The target was thiamine-phosphate synthase from Pseudomonadota, an enzyme of vitamin B1 biosynthesis; the sequence used may represent one domain. Its binding site lay mainly on two helices and their adjoining loops, a surface of tyrosines, leucines and arginines. Every structure and binding change described here came from computational prediction, not measurement.

Target sequence: MANLPPALSKPFPHCPDRLGLYAVLPSAEWVEQVLDHGVRTVQLRRKSADSGDLKQEIERAVAAGAKHDAQLFINDHWQAAVRAGAYGVHLGQEDVDTADLNAIAEAGLRLGLSTHGYYEMLKALHFKPSYLALGAVFPTTTKVMPTAPQGLSRLARYVRLLDGIVPLVAIGGVNGSVLQQVLSTGVGSAAVVRAITEAPELTSAISALQQEFAR

Starting minibinder, 91 residues: MSKEELEKKFKELLKKVEEGDGDPSVIAELLKVAAELSKKKGIDVSDPIDFKKLYKYFTSLSKELAERLALILAEEIEEAVEEIEEEEEEE

The two are predicted to dock like this:
Amino acid sequence: MANLPPALSKPFPHCPDRLGLYAVLPSAEWVEQVLDHGVRTVQLRRKSADSGDLKQEIERAVAAGAKHDAQLFINDHWQAAVRAGAYGVHLGQEDVDTADLNAIAEAGLRLGLSTHGYYEMLKALHFKPSYLALGAVFPTTTKVMPTAPQGLSRLARYVRLLDGIVPLVAIGGVNGSVLQQVLSTGVGSAAVVRAITEAPELTSAISALQQEFAR
Amino acid sequence: MSKEELEKKFKELLKKVEEGDGDPSVIAELLKVAAELSKKKGIDVSDPIDFKKLYKYFTSLSKELAERLALILAEEIEEAVEEIEEEEEEE
């Protein structure tokens, strides 16, 4: 019972094995600011907006990513990401079933996929993505999650399952107070939102988060 | 099969996998026994563990990945059973 996806015309390009601090950001302005502070893995995740503003925002974020030689991912909007020549795109499970994965691969974009359990991880591996995101680890209000928070013990098991197979990103409720525990599972990357976007002082917040990855 | 018979079978199959005797049929049987044991123990599998869906994909996995999965799910089951037994203890 080989449940292979439709044949891809070419594989998705690789991203670094360990993506490190992964900032998920609501605007191109945030992307520029965070890249200026030395973060090198970022995602543009827009809330709903009309398509005119979206195109310009994606193009601006892509230009900032290229300027800094960063791993920039566009959330959901794969057609605009392809047209803009983004480093990569990040898709959820619902979107991966409807997106033209061949078009993404043909354009040379990396693919990141959200997963929320063992089944979704194994299904996602059939697409040979550039990375997998694992979560939610902790309670979060940033995004509606399909499952309850999974915790550190479950995260560690996911890492043991997939270690050496695909780059992994922990996501969901991650901040400075829990980051070291997250990294102790062996995961090579952790995605944060509010730890950056709600930080009282951006420079010190980014420095503190980056120091946890250096340990 | 009774809870006791399932637990004995689970331990036997898990030992085979741990000793490197886990060919695909042994690992598949381990997952089936684990799923049945989960139901008899009343363990909630509505969360990220979905044994029916996992079994569907199991035969497409490399031997190494299938073995990792079987051992990890066995840990999930053992941990859940221990938590229930600790909650039910009276002293």

Each candidate was made from the baseline, the best design up to that point, and compared with it. All mutations were in the binder.

The first candidate was p.Glu76Arg. In binder helix 4, Glu76 hydrogen-bonded to target Tyr118 and formed salt bridges with Arg154 and Arg157. The variant was annotated as strongly affinity-lowering in the prediction. No reliable bound arrangement emerged, probably because a positive charge now faced two arginines.

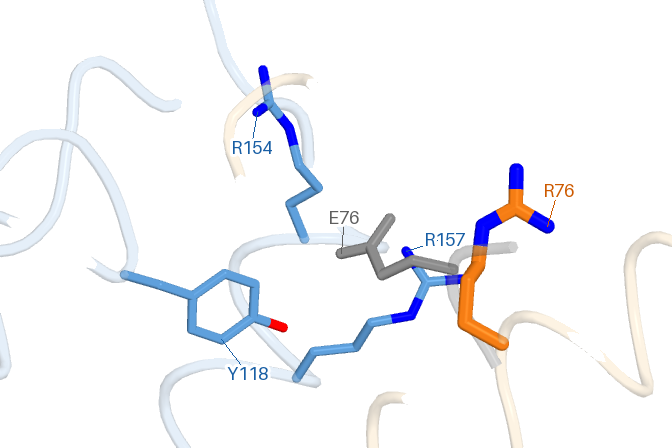
Binder p.Glu76Arg beside target Tyr118, Arg154 and Arg157, with the old side chain gray, the new one orange and target residues blue. Only one of the repeated predictions is pictured each time, with dashes for its possible hydrogen bonds; the text follows the consensus of the predictions, so the two can differ.

Next, p.Ile72Glu replaced a helix 4 side chain resting against target Tyr118, Arg157, Arg160 and Leu161. The change decreased predicted affinity. Glutamate formed salt bridges with both arginines but left Tyr118 and Leu161, and the binder loop at Pro48 and Ile49 also let go of Tyr118. Nonpolar packing apparently mattered more here than additional charge pairs.

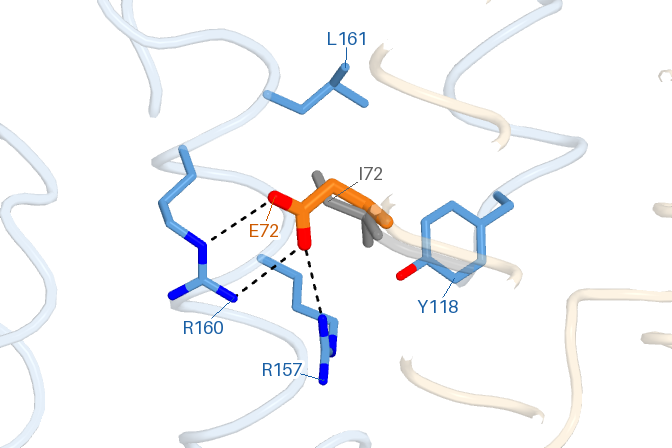
Binder p.Ile72Glu with target Tyr118, Arg157, Arg160 and Leu161.

The mutation p.Glu76Asp shortened the acid that linked target Tyr118, Arg154 and Arg157. The result was a predicted affinity loss. Aspartate kept the hydrogen bond and both salt bridges but packed only against Arg157, while binder Pro48 lost its backbone hydrogen bond to Tyr118. Reach seemed to count alongside charge.

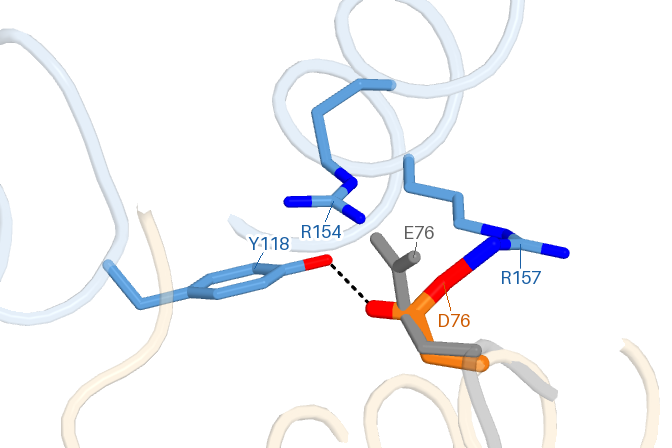
Binder p.Glu76Asp with target Tyr118, Arg154 and Arg157.

With p.Leu65Val, a helix 4 leucine touching target Leu161 and Ile165 became smaller. Predicted binding was essentially unchanged, and the baseline stayed. Valine retained only the Ile165 contact, suggesting that a smaller hydrophobic group sufficed.

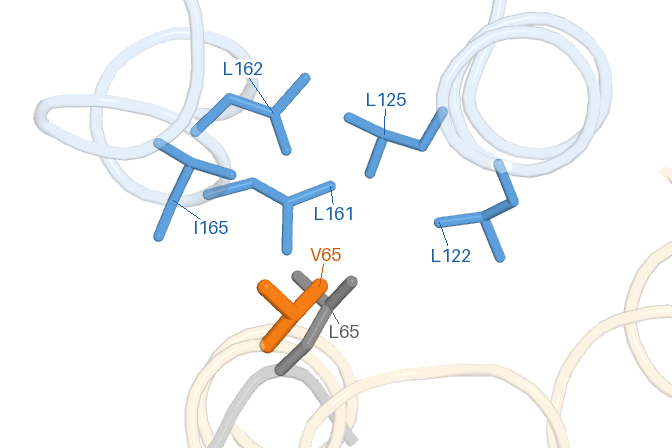
Binder p.Leu65Val with target Leu122, Leu125, Leu161, Leu162 and Ile165.

In helix 3, p.Leu54Lys altered a residue nestled against target Tyr118, Tyr119 and Leu122. It was predicted to be affinity-lowering. Lysine merely grazed Tyr119, and the binder's Pro48 and Ile49 lost hold of Tyr118. A charged group was probably ill suited to this aromatic and aliphatic patch.

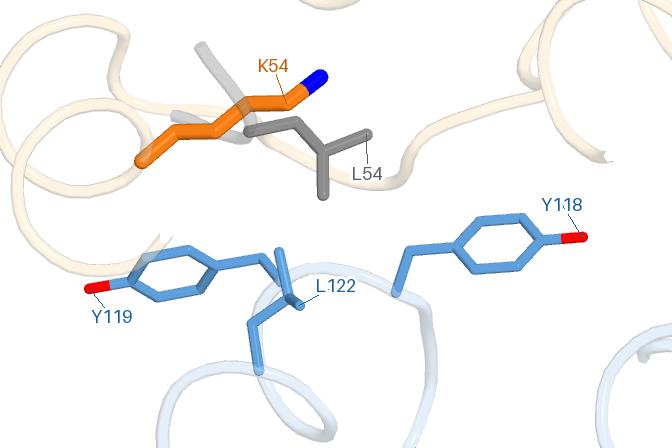
Binder p.Leu54Lys with target Tyr118, Tyr119 and Leu122.

The candidate p.Asp47Gly + p.Ser60Tyr changed two peripheral residues: loop Asp47 brushed target Thr147, and helix 3 Ser60 brushed His126. Together the mutations increased predicted affinity, and this became the baseline. Gly47 remained marginal, whereas Tyr60 reached target Leu4. The added nonpolar contact may have helped, although neither mutation was tested alone.

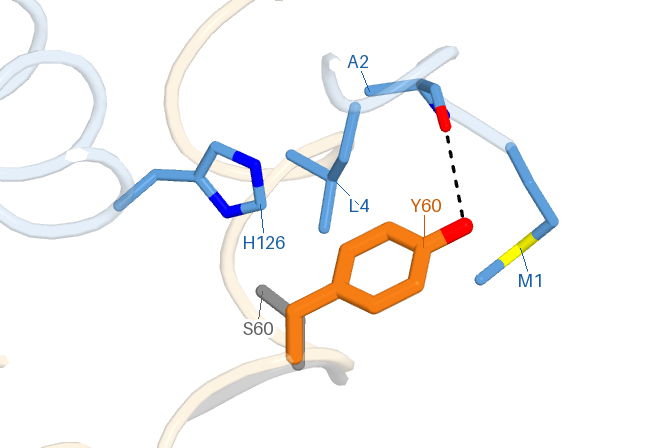
Binder p.Ser60Tyr with target Met1, Ala2, Leu4 and His126.

Then p.Glu75Ile removed a helix 4 acid paired with target Arg157 and Arg160. A loss of affinity was predicted. Isoleucine hardly touched either arginine, and the missing salt bridges were the likely cost.

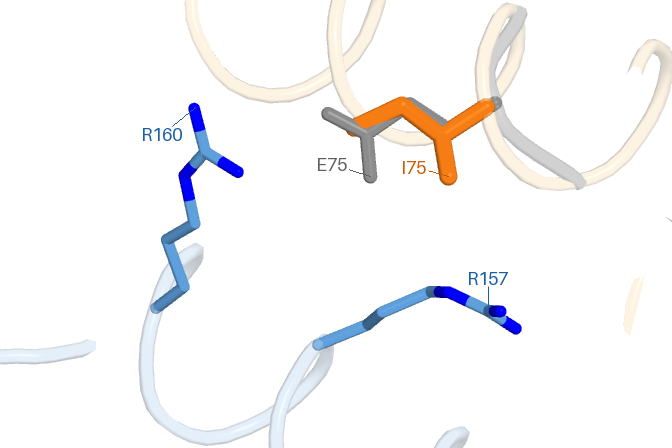
Binder p.Glu75Ile with target Arg157 and Arg160.

The mutation p.Leu65Ser put a small polar residue where leucine met target Leu161 and Ile165. Modelled binding weakened relative to the baseline. Serine made no lasting target contact. Taken with the valine result, this suggested that the position needed some hydrophobic bulk.

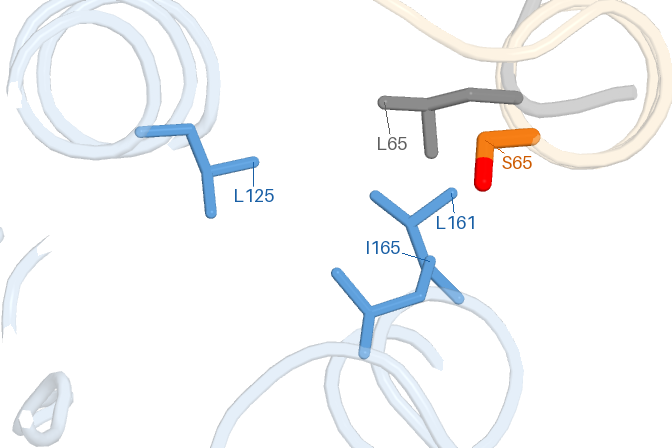
Binder p.Leu65Ser with target Leu125, Leu161 and Ile165.

Three mutations came together in p.Lys56Val + p.Tyr57Arg + p.Arg68Lys. In helix 3, Lys56 touched target Ala2, and Tyr57 lay against Leu4, Tyr119, Leu122 and Lys123. In helix 4, Arg68 hydrogen-bonded to the target backbone at Arg160, Leu161 and Asp163. The combination was computed to be affinity-lowering. Val56 lost contact, Arg57 gained a hydrogen bond to Tyr119 but left Leu4, and Lys68 kept only the backbone bond to Arg160. Lysine cannot match arginine's spread of hydrogen-bond donors, which was one possible cause among several.

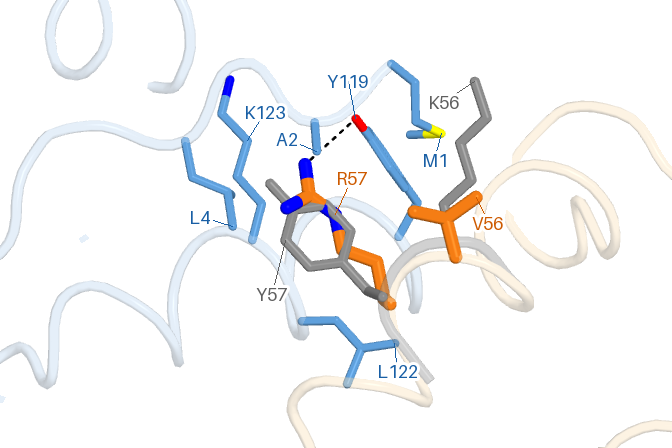
Binder p.Tyr57Arg and p.Lys56Val with target Met1, Ala2, Leu4, Tyr119, Leu122 and Lys123.

In p.Pro48Leu + p.Ile72Gln, both sites bordered target Tyr118. Pro48 made a backbone hydrogen bond to it and touched Arg154, while Ile72 packed between it and Arg157, Arg160 and Leu161. The pair sharply decreased predicted affinity. Leu48 lost the backbone bond, and Gln72 traded most of the packing for hydrogen bonds to Tyr118, Arg157 and Arg160. Binder Ile49 and Leu54 also left Tyr118. Uncovering that ring probably hurt, though the blame could not be divided.

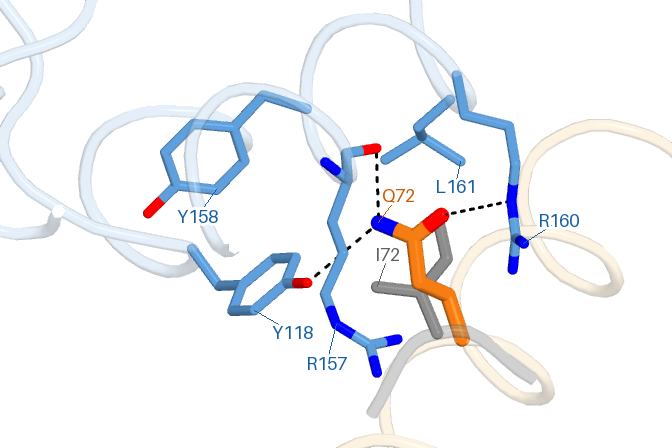
Binder p.Ile72Gln with target Tyr118, Arg157, Tyr158, Arg160 and Leu161.

Next came p.Pro48Ser + p.Lys53Val + p.Tyr57Trp, changing the proline bonded to target Tyr118 and two helix 3 residues resting on Tyr119. The predicted affinity loss was large. Ser48 kept the backbone bond and added a hydrogen bond to Arg154, and Val53 still touched Tyr119. However, Trp57 lacked tyrosine's contacts with Leu4 and Leu122, and binder Leu54 left Tyr119. These modest shifts did not clearly explain so large a drop.

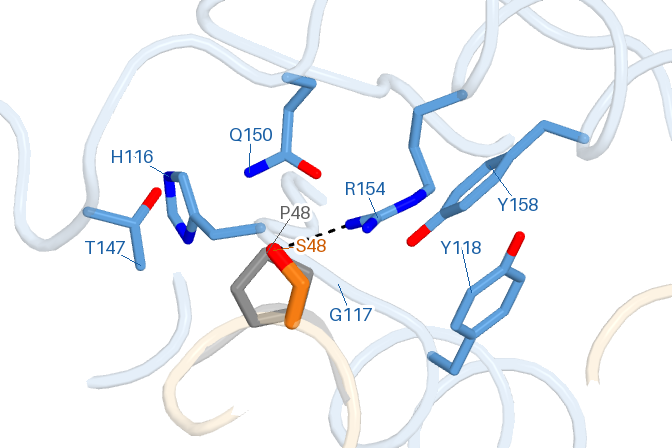
Binder p.Pro48Ser with target His116, Gly117, Tyr118, Thr147, Gln150, Arg154 and Tyr158.

With p.Glu75Gln, the acid bridging target Arg157 and Arg160 became a neutral amide. Binding was predicted to be weaker than the baseline's. Glutamine made just a hydrogen bond to Arg160, and binder Arg68 lost its bond to that residue's backbone. Since glutamine closely matches glutamate in shape, charge appeared to be what this position needed.

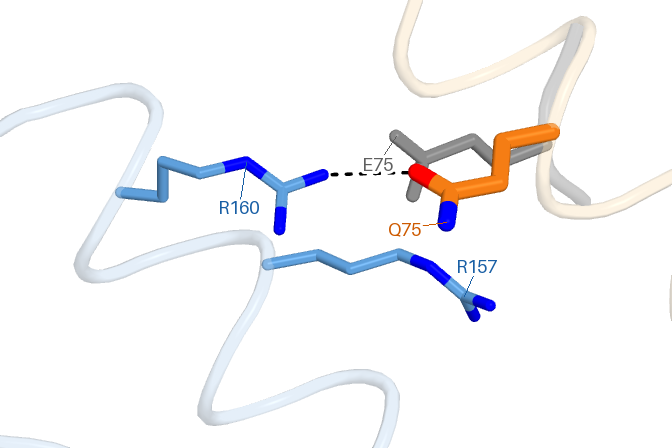
Binder p.Glu75Gln with target Arg157 and Arg160.

The candidate p.Gly47Glu + p.Pro48Ile + p.Glu76Ala changed the glycine near target Thr147 and two residues that each engaged Tyr118 and Arg154. It was annotated as strongly affinity-lowering in the prediction. The binder shifted position, and none of the new residues held a stable target contact. Removing the Glu76 charge was a plausible contributor, but its effect was not isolated.

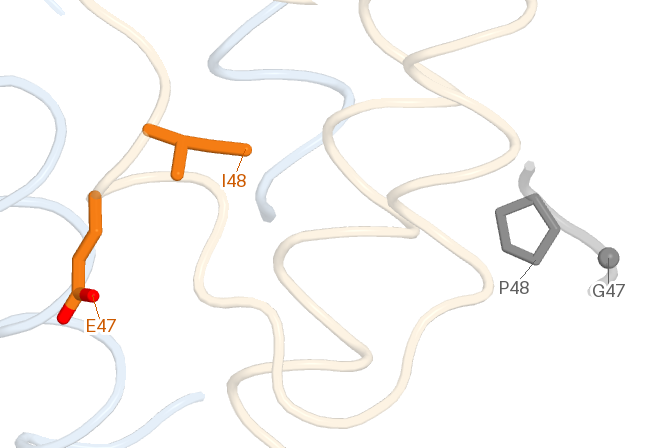
Binder p.Pro48Ile and p.Gly47Glu, with the old binder overlaid on the new pose and no target residue near enough to be drawn.

On its own, p.Tyr57Ile replaced the ring lying against target Leu4, Tyr119, Leu122 and Lys123. The change increased predicted affinity and was carried into the baseline. Isoleucine kept all those contacts except Leu4. Binder Leu65 and Leu69 now reached Leu122, while Leu54 left it. The compact side chain may have let the helices settle better around Leu122, although Leu69 had also gained that contact in several lower-ranked candidates.

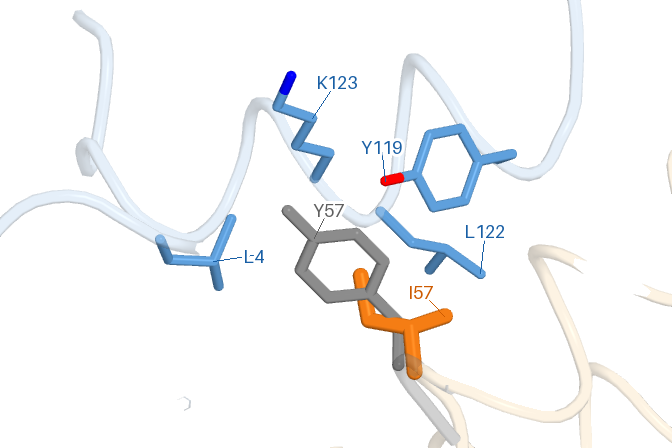
Binder p.Tyr57Ile with target Leu4, Tyr119, Leu122 and Lys123.

In p.Gly22Ala + p.Ala34Ile + p.Ile72Val, loop Gly22 and helix 2 Ala34 had no regular target contacts, whereas Ile72 touched Tyr118, Arg157, Arg160 and Leu161. The outcome was a predicted affinity gain, and all three mutations joined the baseline. Ala22 and Ile34 stayed off the interface. Val72 kept Tyr118 and Arg157, and binder Glu75 gained packing against Arg157. Unlike glutamate or glutamine, valine preserved nonpolar contact with Tyr118, but the contacts did not reveal which mutation produced the gain.

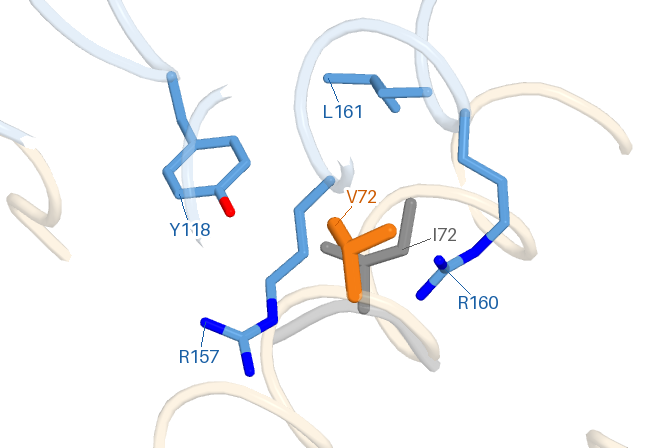
Binder p.Ile72Val with target Tyr118, Arg157, Arg160 and Leu161.

The pair p.Lys16Arg + p.Pro48Ile combined a helix 1 residue away from the interface with the proline that now touched target Thr147, Gln150 and Arg154 and bonded to Tyr118. Computed binding was about the same, so neither mutation was kept. Arg16 made no contact, while Ile48 preserved all of proline's interactions and added packing on Tyr118. Proline itself thus seemed dispensable, provided the backbone bond and packing survived.

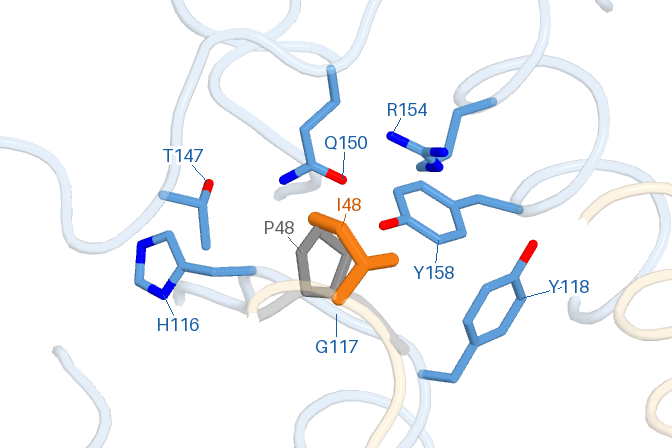
Binder p.Pro48Ile with target His116, Gly117, Tyr118, Thr147, Gln150, Arg154 and Tyr158.

In p.Tyr60Phe + p.Leu61His + p.Glu76Ser, the original residues contacted, respectively, target Leu4, Leu122, and the cluster of Tyr118, Arg154 and Arg157. The variant was predicted to be affinity-lowering. Phe60 kept Leu4, and His61 added a hydrogen bond to the Leu122 backbone and packing on Leu125. Ser76 made only a hydrogen bond to Arg157, and binder Pro48 lost its bond to Tyr118, although Asp44 and Ser46 gained contacts nearby. The vanished salt bridges were a likely factor, consistent with the other mutations at position 76.

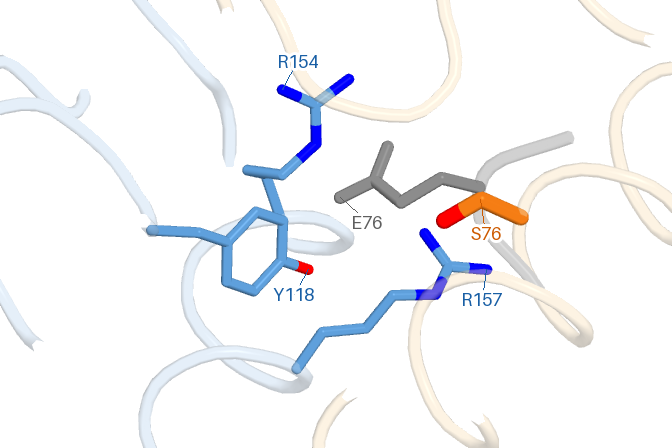
Binder p.Glu76Ser with target Tyr118, Arg154 and Arg157.

The mutation p.Glu79Asp shortened a helix 4 acid paired with target Arg157. It did not appreciably alter predicted affinity and was not retained. Aspartate kept the salt bridge, suggesting that either length served at this edge of the site.

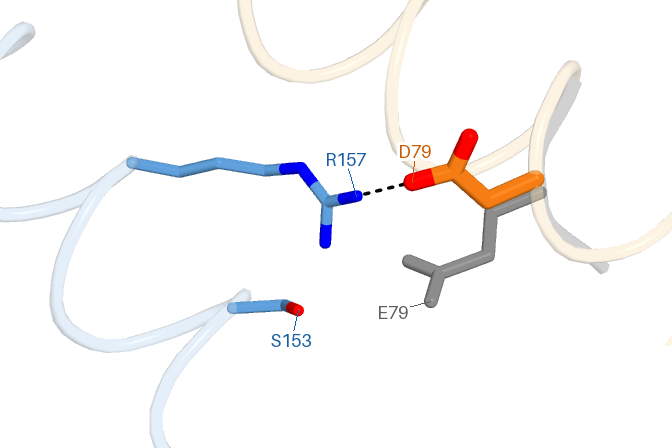
Binder p.Glu79Asp with target Ser153 and Arg157.

The best design overall was p.Gly22Ala + p.Ala34Ile + p.Asp47Gly + p.Tyr57Ile + p.Ser60Tyr + p.Ile72Val. Its interface was modelled with confidence, and its predicted binding was far better than the starting design's.

Final sequence: MSKEELEKKFKELLKKVEEGDADPSVIAELLKVIAELSKKKGIDVSGPIDFKKLYKIFTYLSKELAERLALVLAEEIEEAVEEIEEEEEEE

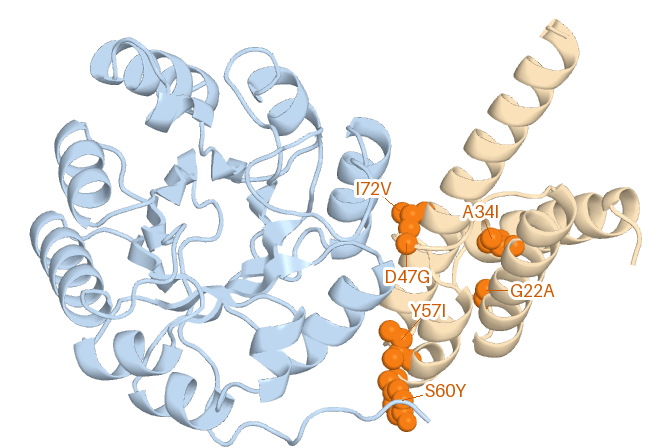
The whole final complex, with the target pale blue, the binder pale orange and side chains that differ from the start as orange spheres.

Against this target, the predictions favored nonpolar cover over Tyr118, Tyr119, Leu122 and Leu161. On the binder, that meant leucine at 54, isoleucine at 57, leucine or valine at 65, and a small branched hydrophobe at 72, supported by the untested Ile49, Leu69 and Leu73. Proline or isoleucine at 48 maintained the backbone bond to target Tyr118. Tyr60 against target Leu4 and Arg68 against the target backbone also featured in the best design, though neither was tested in isolation.

Beside that patch, the predictions favored binder acids facing target Arg154, Arg157 and Arg160: glutamate at 75 and 76, and either glutamate or aspartate at 79. They disfavored neutralizing position 75, shortening or reversing the charge of Glu76, and placing polar or charged side chains at 54, 65 or 72, even when these offered new hydrogen bonds or salt bridges.